The starting design is a nanobody of 119 residues, modelled against a largely helical patch of a helix-turn-helix domain-containing protein from Catenibacterium. All structures and binding effects described here are computed predictions, not measurements.

Target sequence: MNDLKMLTVEEVTDLLNTSKNTLTTLRETGALKAIKTGKNYMYSQEAVKRFQATFEGYSMDNLVNINASIEDVKSKQLGA

Starting nanobody: EVQLVESGGGVVQPGGSLRLSCAASGSISGIQIMAWYRQAPGKQRELVALILDDGITDSADSVKGRFTISRVNAKDTVYLQMNSLRPEDTALYYCYMRKLVGGIQSRYWGQGTLVTVSS

Backbone model:
Amino acid sequence: MNDLKMLTVEEVTDLLNTSKNTLTTLRETGALKAIKTGKNYMYSQEAVKRFQATFEGYSMDNLVNINASIEDVKSKQLGA
Amino acid sequence: EVQLVESGGGVVQPGGSLRLSCAASGSISGIQIMAWYRQAPGKQRELVALILDDGITDSADSVKGRFTISRVNAKDTVYLQMNSLRPEDTALYYCYMRKLVGGIQSRYWGQGTLVTVSS
């Protein structure tokens, strides 16, 4: 059974091997959901797993690519 | 619920400039992404540039350094400054906005404004 521990920004950047700036963009575009507790954002382990599963095979390295990936995933969900 | 109206398109010579405007009306609370797309005849619609609520921008490689997206301080107007225009920039340009409210994303499109770059 997975831990119910909420992940910090630092833990998520380590798990995803990415930068804080990229993580911020993923949150702001809606690609990766977070919970804001005051000034801090926390991430559930399920949200990170869902992000990894949803965007496997996509480029998520900059704002243009993140947006294109979100739209492509949406179109495939509607088309299926 | 949100209506987008583009303006500023026209015919321009290569190397010229145009500024496109997009006015949003209706329930514009919650808009987090504003963008311009374009579609040339026989091609797929492509992202040109986008701007987030916090002011972060990005643009497609094909227009980088030539096109700049911006907005006024409110979320109701977004601009695309197009410089050094080329014939391959000829397309119908669409304003696009995306709301994110309660985890639900809603997408809004304008009807388009035509840009023709011809020698």

Numbering runs sequentially along each chain and follows no antibody scheme. In the binder's CDR1, Ile33 rests on target Thr29. In CDR2, Leu50 covers target Leu63, Val64 and Asn67, Leu52 meets target Glu28, Thr29 and Leu63, Asp54 lies against target Glu28, and Asp58 hydrogen-bonds to the backbone of target Leu63 and Val64.

From the framework, Tyr37 hydrogen-bonds to target Asn67 and Leu47 touches target Val64. In CDR3, Tyr96, Arg98 and Arg107 converge on target Glu71. Each trial edits the binder and is compared with the parent, meaning the best design so far.

Q: Binder Ile33 rests on target Thr29. Does changing isoleucine 33 to leucine improve binding?

A: No, predicted binding is worse, and the parent stays. The variant has no reliable pose, so its contacts are unknown. Leucine has the same size as isoleucine but branches farther from the backbone, which suggests that shape matters here.

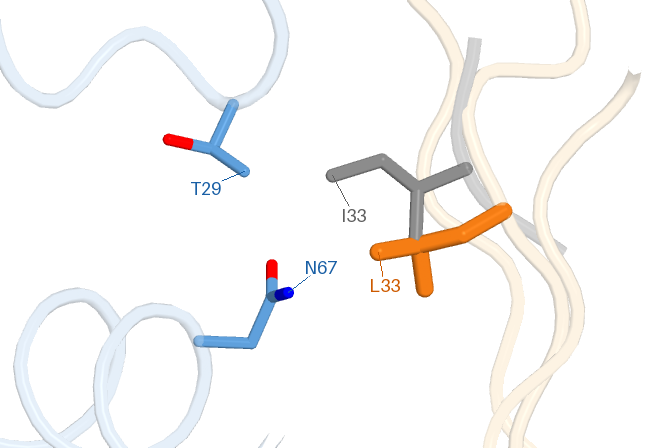
Isoleucine 33 to leucine, with the old side chain in gray, the new one in orange, and target Thr29 and Asn67 in blue. Throughout, dashed lines are the polar contacts of just the one model drawn; the discussion ignores those that don't recur across predictions.

Q: Binder Ile33 touches target Thr29, Ile56 grazes target Glu28 and Leu63, and Asp58 bonds to the backbone of target Leu63 and Val64. Is a variant with isoleucine 33 to glutamine, isoleucine 56 to leucine and aspartate 58 to methionine worth making for tighter binding?

A: No, it is predicted to bind far worse and is dropped. It cannot be placed on the target with confidence. Methionine cannot reproduce aspartate's hydrogen bonds, a plausible cost, but the three edits are not separated.

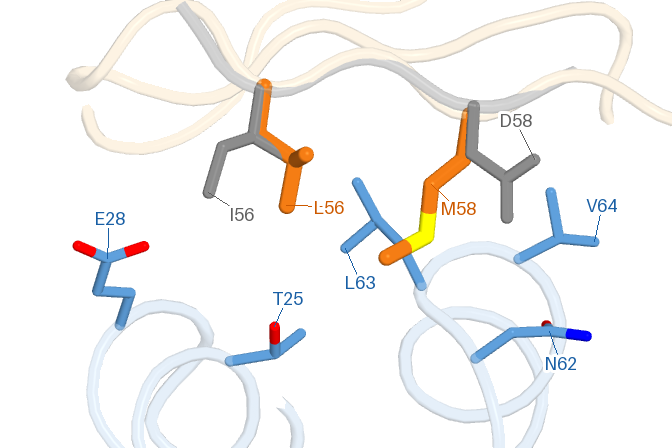
Aspartate 58 to methionine and isoleucine 56 to leucine, laid onto the parent's pose near target Glu28, Leu63 and Val64.

Q: Binder Gly30 has no steady contact, Leu100 brushes the target's own Gly30, and Arg107 forms a salt bridge with target Glu71 while lying against target Lys74. Is binding worse or better with glycine 30 to asparagine, leucine 100 to histidine and arginine 107 to glycine?

A: Far worse, by prediction, and none of the edits is kept. No dependable pose emerges. Glycine at 107 can supply neither packing nor a salt bridge, though the other edits may share the blame.

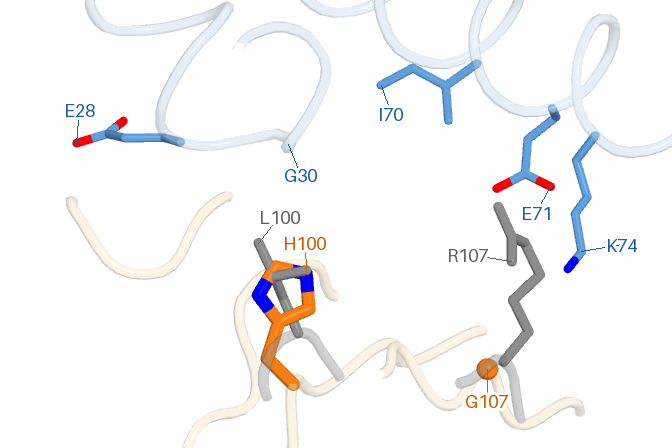
Arginine 107 to glycine and leucine 100 to histidine, overlaid on the parent's pose with target Gly30, Glu71 and Lys74.

Q: Binder Gln105 lightly touches target Thr29, Gly30 and Ile70. Is glutamine 105 to phenylalanine positive, negative or null for affinity?

A: Strongly negative in the prediction, so glutamine stays. The variant's placement is uncertain. A rigid ring may fit poorly where a flexible polar chain sits, but such light contacts do not by themselves explain the loss.

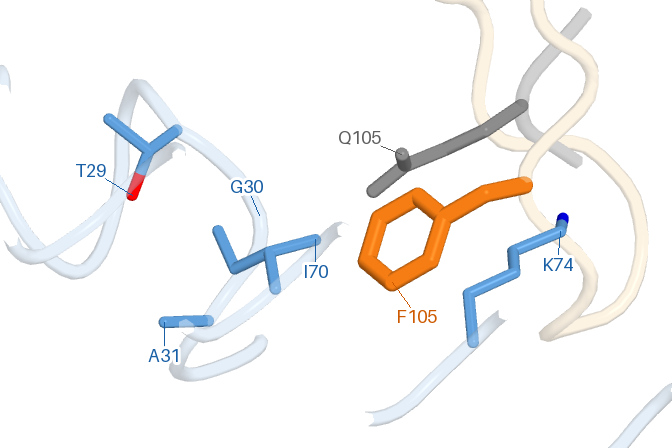
Glutamine 105 to phenylalanine, beside target Thr29, Gly30 and Ile70.

Q: Binder Leu100 only skims target Gly30. Should leucine 100 to valine bind worse than the parent?

A: Yes, it is expected to bind worse and is set aside. There is no trustworthy pose to inspect. Valine branches next to the backbone and might alter the CDR3 loop's shape, but this is conjecture.

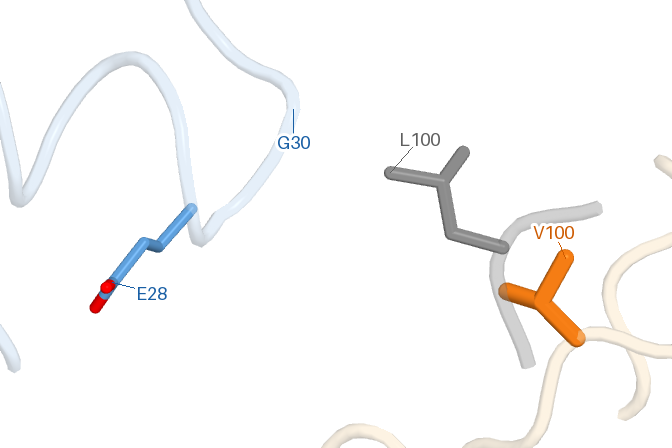
Leucine 100 to valine, with target Glu28 and Gly30.

Q: Binder Ile33 sits on target Thr29, Lys99 has no lasting contact, and Gln105 grazes target Thr29, Gly30 and Ile70. Do isoleucine 33 to tyrosine, lysine 99 to threonine and glutamine 105 to leucine together improve binding?

A: No, computed binding falls sharply, and the parent stands. The new contacts cannot be established. Tyrosine may be too bulky for the space at target Thr29, although any of the edits could contribute.

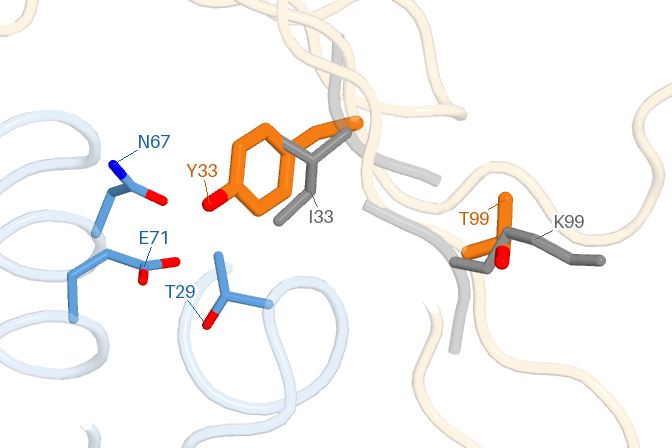
Isoleucine 33 to tyrosine and lysine 99 to threonine, laid onto the parent's pose with target Thr29, Asn67 and Glu71.

Q: Binder Arg98 hydrogen-bonds to target Asn67 and forms a salt bridge with target Glu71. Is arginine 98 to serine worth synthesizing for tighter binding?

A: No, predicted binding is far worse, so arginine remains. The variant finds no convincing pose. Serine is short and uncharged, and probably cannot reach either of arginine's partners.

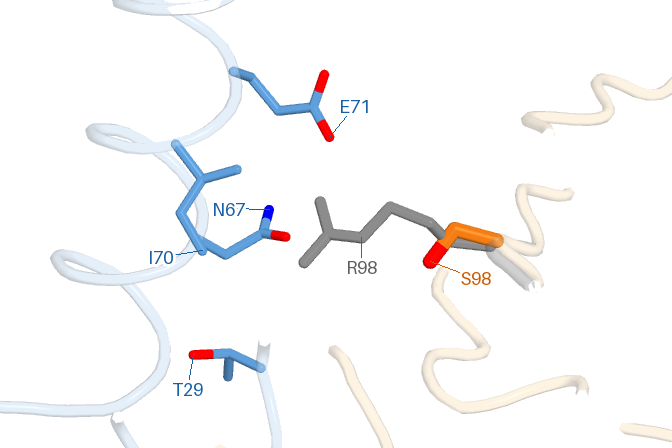
Arginine 98 to serine, superimposed on the parent's pose near target Thr29, Asn67 and Glu71.

Q: Binder Ile33 contacts target Thr29, Lys99 has no steady partner, and Arg107 lies against target Glu71 and Lys74. Is binding worse or better with isoleucine 33 to leucine, lysine 99 to arginine and arginine 107 to histidine?

A: Much worse, as modelled, and the variant is discarded. Its pose is unresolved. The leucine edit is already unfavorable alone, and histidine, shorter and mostly neutral, probably gives up the salt bridge to target Glu71 as well.

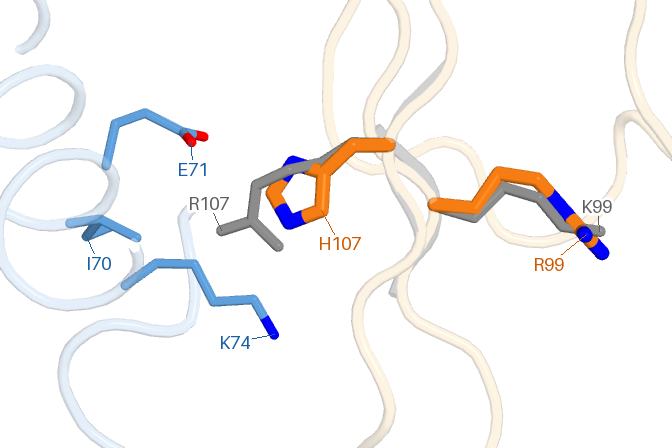
Arginine 107 to histidine and lysine 99 to arginine, laid onto the parent's pose with target Ile70, Glu71 and Lys74.

Q: Binder Leu50 lies against target Leu63, Val64 and Asn67. How does leucine 50 to isoleucine rate for affinity: positive, negative or null?

A: Positive, according to the prediction, and this variant becomes the parent. Ile50 keeps target Leu63 and Asn67 but no longer presses on Val64. The contacts alone do not explain the gain; isoleucine's branching may fit better or steady the binder's strand.

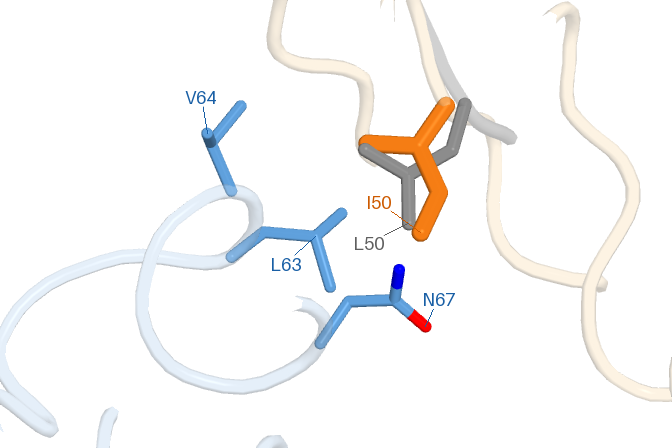
Leucine 50 to isoleucine, facing target Leu63, Val64 and Asn67.

Q: Binder Asp54 touches target Glu28, putting two negative charges close together. Should aspartate 54 to tyrosine bind worse than the parent?

A: No, predicted binding is about the same, and the edit is not adopted. Tyr54 rests on target Glu28 without the charge conflict. Either that repulsion costs little, or the large ring brings an offsetting penalty.

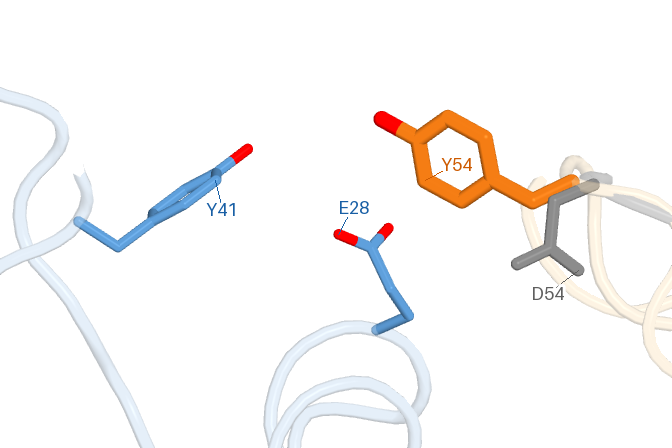
Aspartate 54 to tyrosine, with target Glu28 and Tyr41.

Q: Binder Asp54 adjoins target Glu28, Ser59 brushes target Val64, and Tyr96 hydrogen-bonds to target Glu71. Do aspartate 54 to glutamine, serine 59 to asparagine and tyrosine 96 to tryptophan make binding better?

A: Yes, predicted binding goes up, and all three edits pass into the parent. Gln54 lies against target Glu28, Asn59 still brushes target Val64, and Trp96 packs against target Glu71 in place of the hydrogen bond. Binder Arg98 loses its salt bridge to that glutamate. Charge relief and a broader ring may outweigh these losses, but no single edit can be credited.

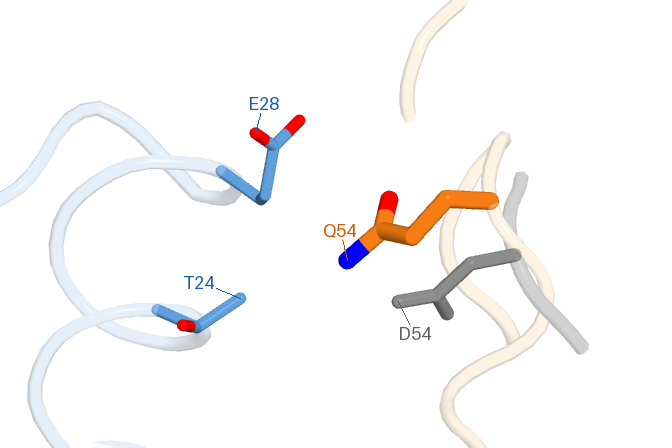
Aspartate 54 to glutamine, beside target Thr24 and Glu28.

Q: In this parent, binder Leu100 has no steady contact with the target. Is leucine 100 to aspartate worth making if the goal is tighter binding?

A: Yes, it is predicted to bind better, and Asp100 is carried forward. It has no steady target contact either, so contacts do not explain the result. An effect on the loop's conformation or solvation is possible.

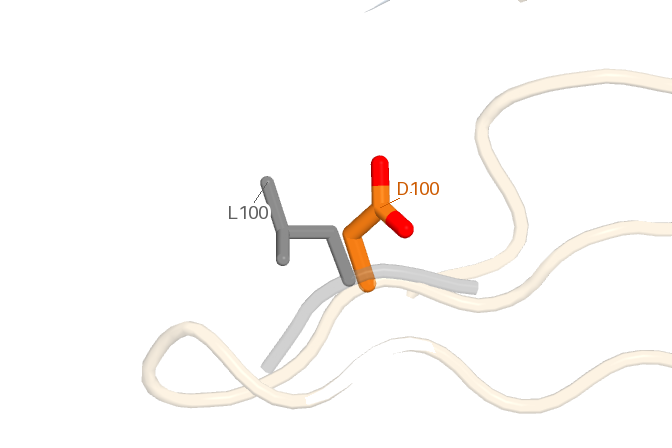
Leucine 100 to aspartate, with no target residue near enough to be drawn.

Q: Binder Gln54 rests on target Glu28, Ile56 grazes target Thr24, Thr25 and Leu63, and Arg107 pairs with target Glu71 beside Lys74. Is binding worse or better with glutamine 54 to aspartate, isoleucine 56 to asparagine and arginine 107 to isoleucine?

A: Far worse in the computation, and the parent is retained. Asp54 restores the like charge near target Glu28, Asn56 makes only light contacts, and Ile107 scarcely reaches target Glu71 and Lys74. Binder Ile33 and Leu52 both lose their packing on target Thr29, while Leu52 gains target Glu28 and Gln105 hydrogen-bonds to target Lys74. The lost salt bridge and shifted packing are plausible causes, with each edit's share unknown.

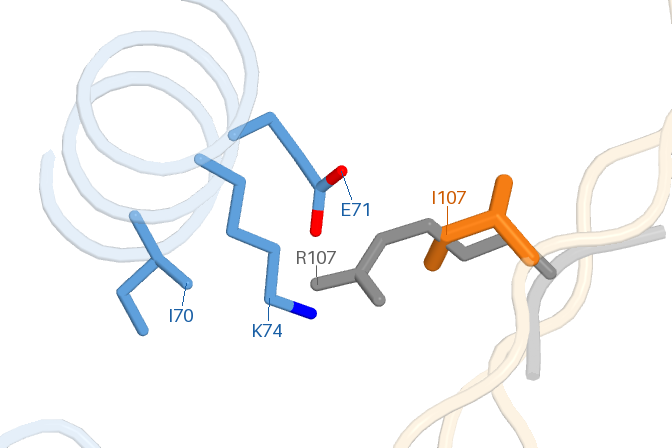
Arginine 107 to isoleucine, near target Ile70, Glu71 and Lys74.

Q: Binder Ile33 still sits on target Thr29. In the present parent, is isoleucine 33 to leucine positive, negative or null for affinity?

A: Negative, by prediction, so isoleucine stays. Leu33 leaves target Thr29 and only skims target Leu63 and Asn67. The same outcome in two backgrounds supports the inference that this contact depends on isoleucine's shape.

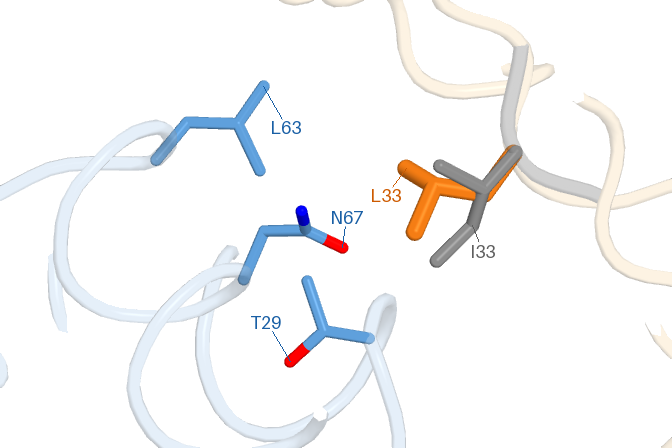
Isoleucine 33 to leucine, with target Thr29, Leu63 and Asn67.

Q: With binder Ile33 against target Thr29, should isoleucine 33 to arginine bind worse than the parent?

A: Yes, it is expected to bind far worse and is not kept. No reliable pose is found. A long, charged side chain probably suits this compact packing site poorly.

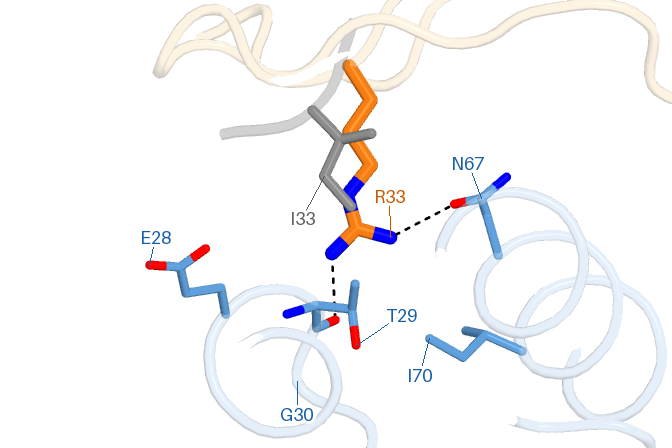
Isoleucine 33 to arginine, among target Glu28, Thr29, Gly30, Asn67 and Ile70.

Q: Binder Leu52 lies against target Thr29 and Leu63. Does leucine 52 to threonine improve binding?

A: No, predicted binding stays about the same, and leucine remains. Thr52 keeps target Leu63 and trades target Thr29 for packing and a hydrogen bond with target Glu28, which binder Ile56 now also presses on. Binder Arg98 regains its bonds to target Asn67 and Glu71, while Tyr37 loses its hydrogen bond to target Asn67. The gains and losses appear to cancel.

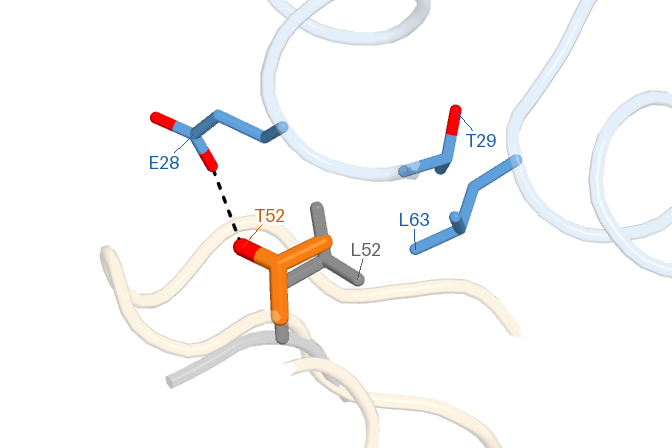
Leucine 52 to threonine, beside target Glu28, Thr29 and Leu63.

The best design overall carries leucine 50 to isoleucine, aspartate 54 to glutamine, serine 59 to asparagine, tyrosine 96 to tryptophan and leucine 100 to aspartate. It is predicted to bind far better than the start, with moderate confidence in the modelled interface.

Final nanobody: EVQLVESGGGVVQPGGSLRLSCAASGSISGIQIMAWYRQAPGKQRELVAIILDQGITDNADSVKGRFTISRVNAKDTVYLQMNSLRPEDTALYYCWMRKDVGGIQSRYWGQGTLVTVSS

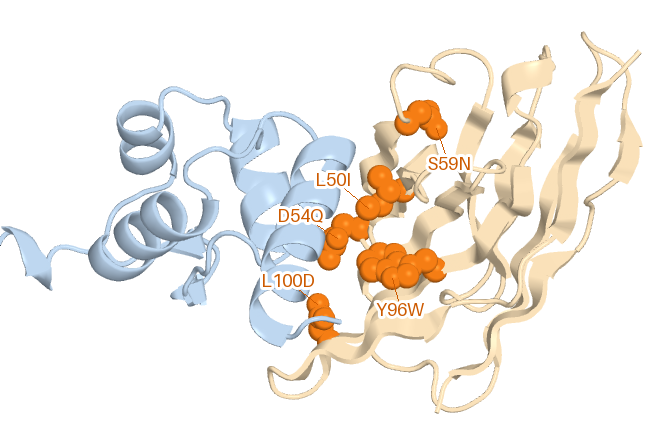
The whole final complex, with the target in pale blue, the binder in pale orange and the side chains that differ from the start as orange spheres.

For this target, the predictions favor aliphatic side chains over its Thr29, Leu63 and Val64, supplied by binder Ile33, Leu47, Ile50 and Leu52. Isoleucine is preferred to leucine at both 33 and 50, while 52 also tolerates threonine. Around this patch, binder Tyr37 hydrogen-bonds to target Asn67 and Asp58 to the backbone of target Leu63 and Val64, though neither is tested alone.

They also favor keeping binder Arg98, which ends up bonded to the backbone of target Thr29, and Arg107, which pairs with target Glu71, although the evidence at 107 comes only from combined edits. Neutral Gln54 by target Glu28, Trp96 against target Asn67 and Glu71, and Asn59 are favored as a set. Aspartate is preferred at binder position 100 despite having no steady contact.

The predictions argue against replacing binder Ile33, shortening either arginine, or placing valine at 100 or phenylalanine at 105.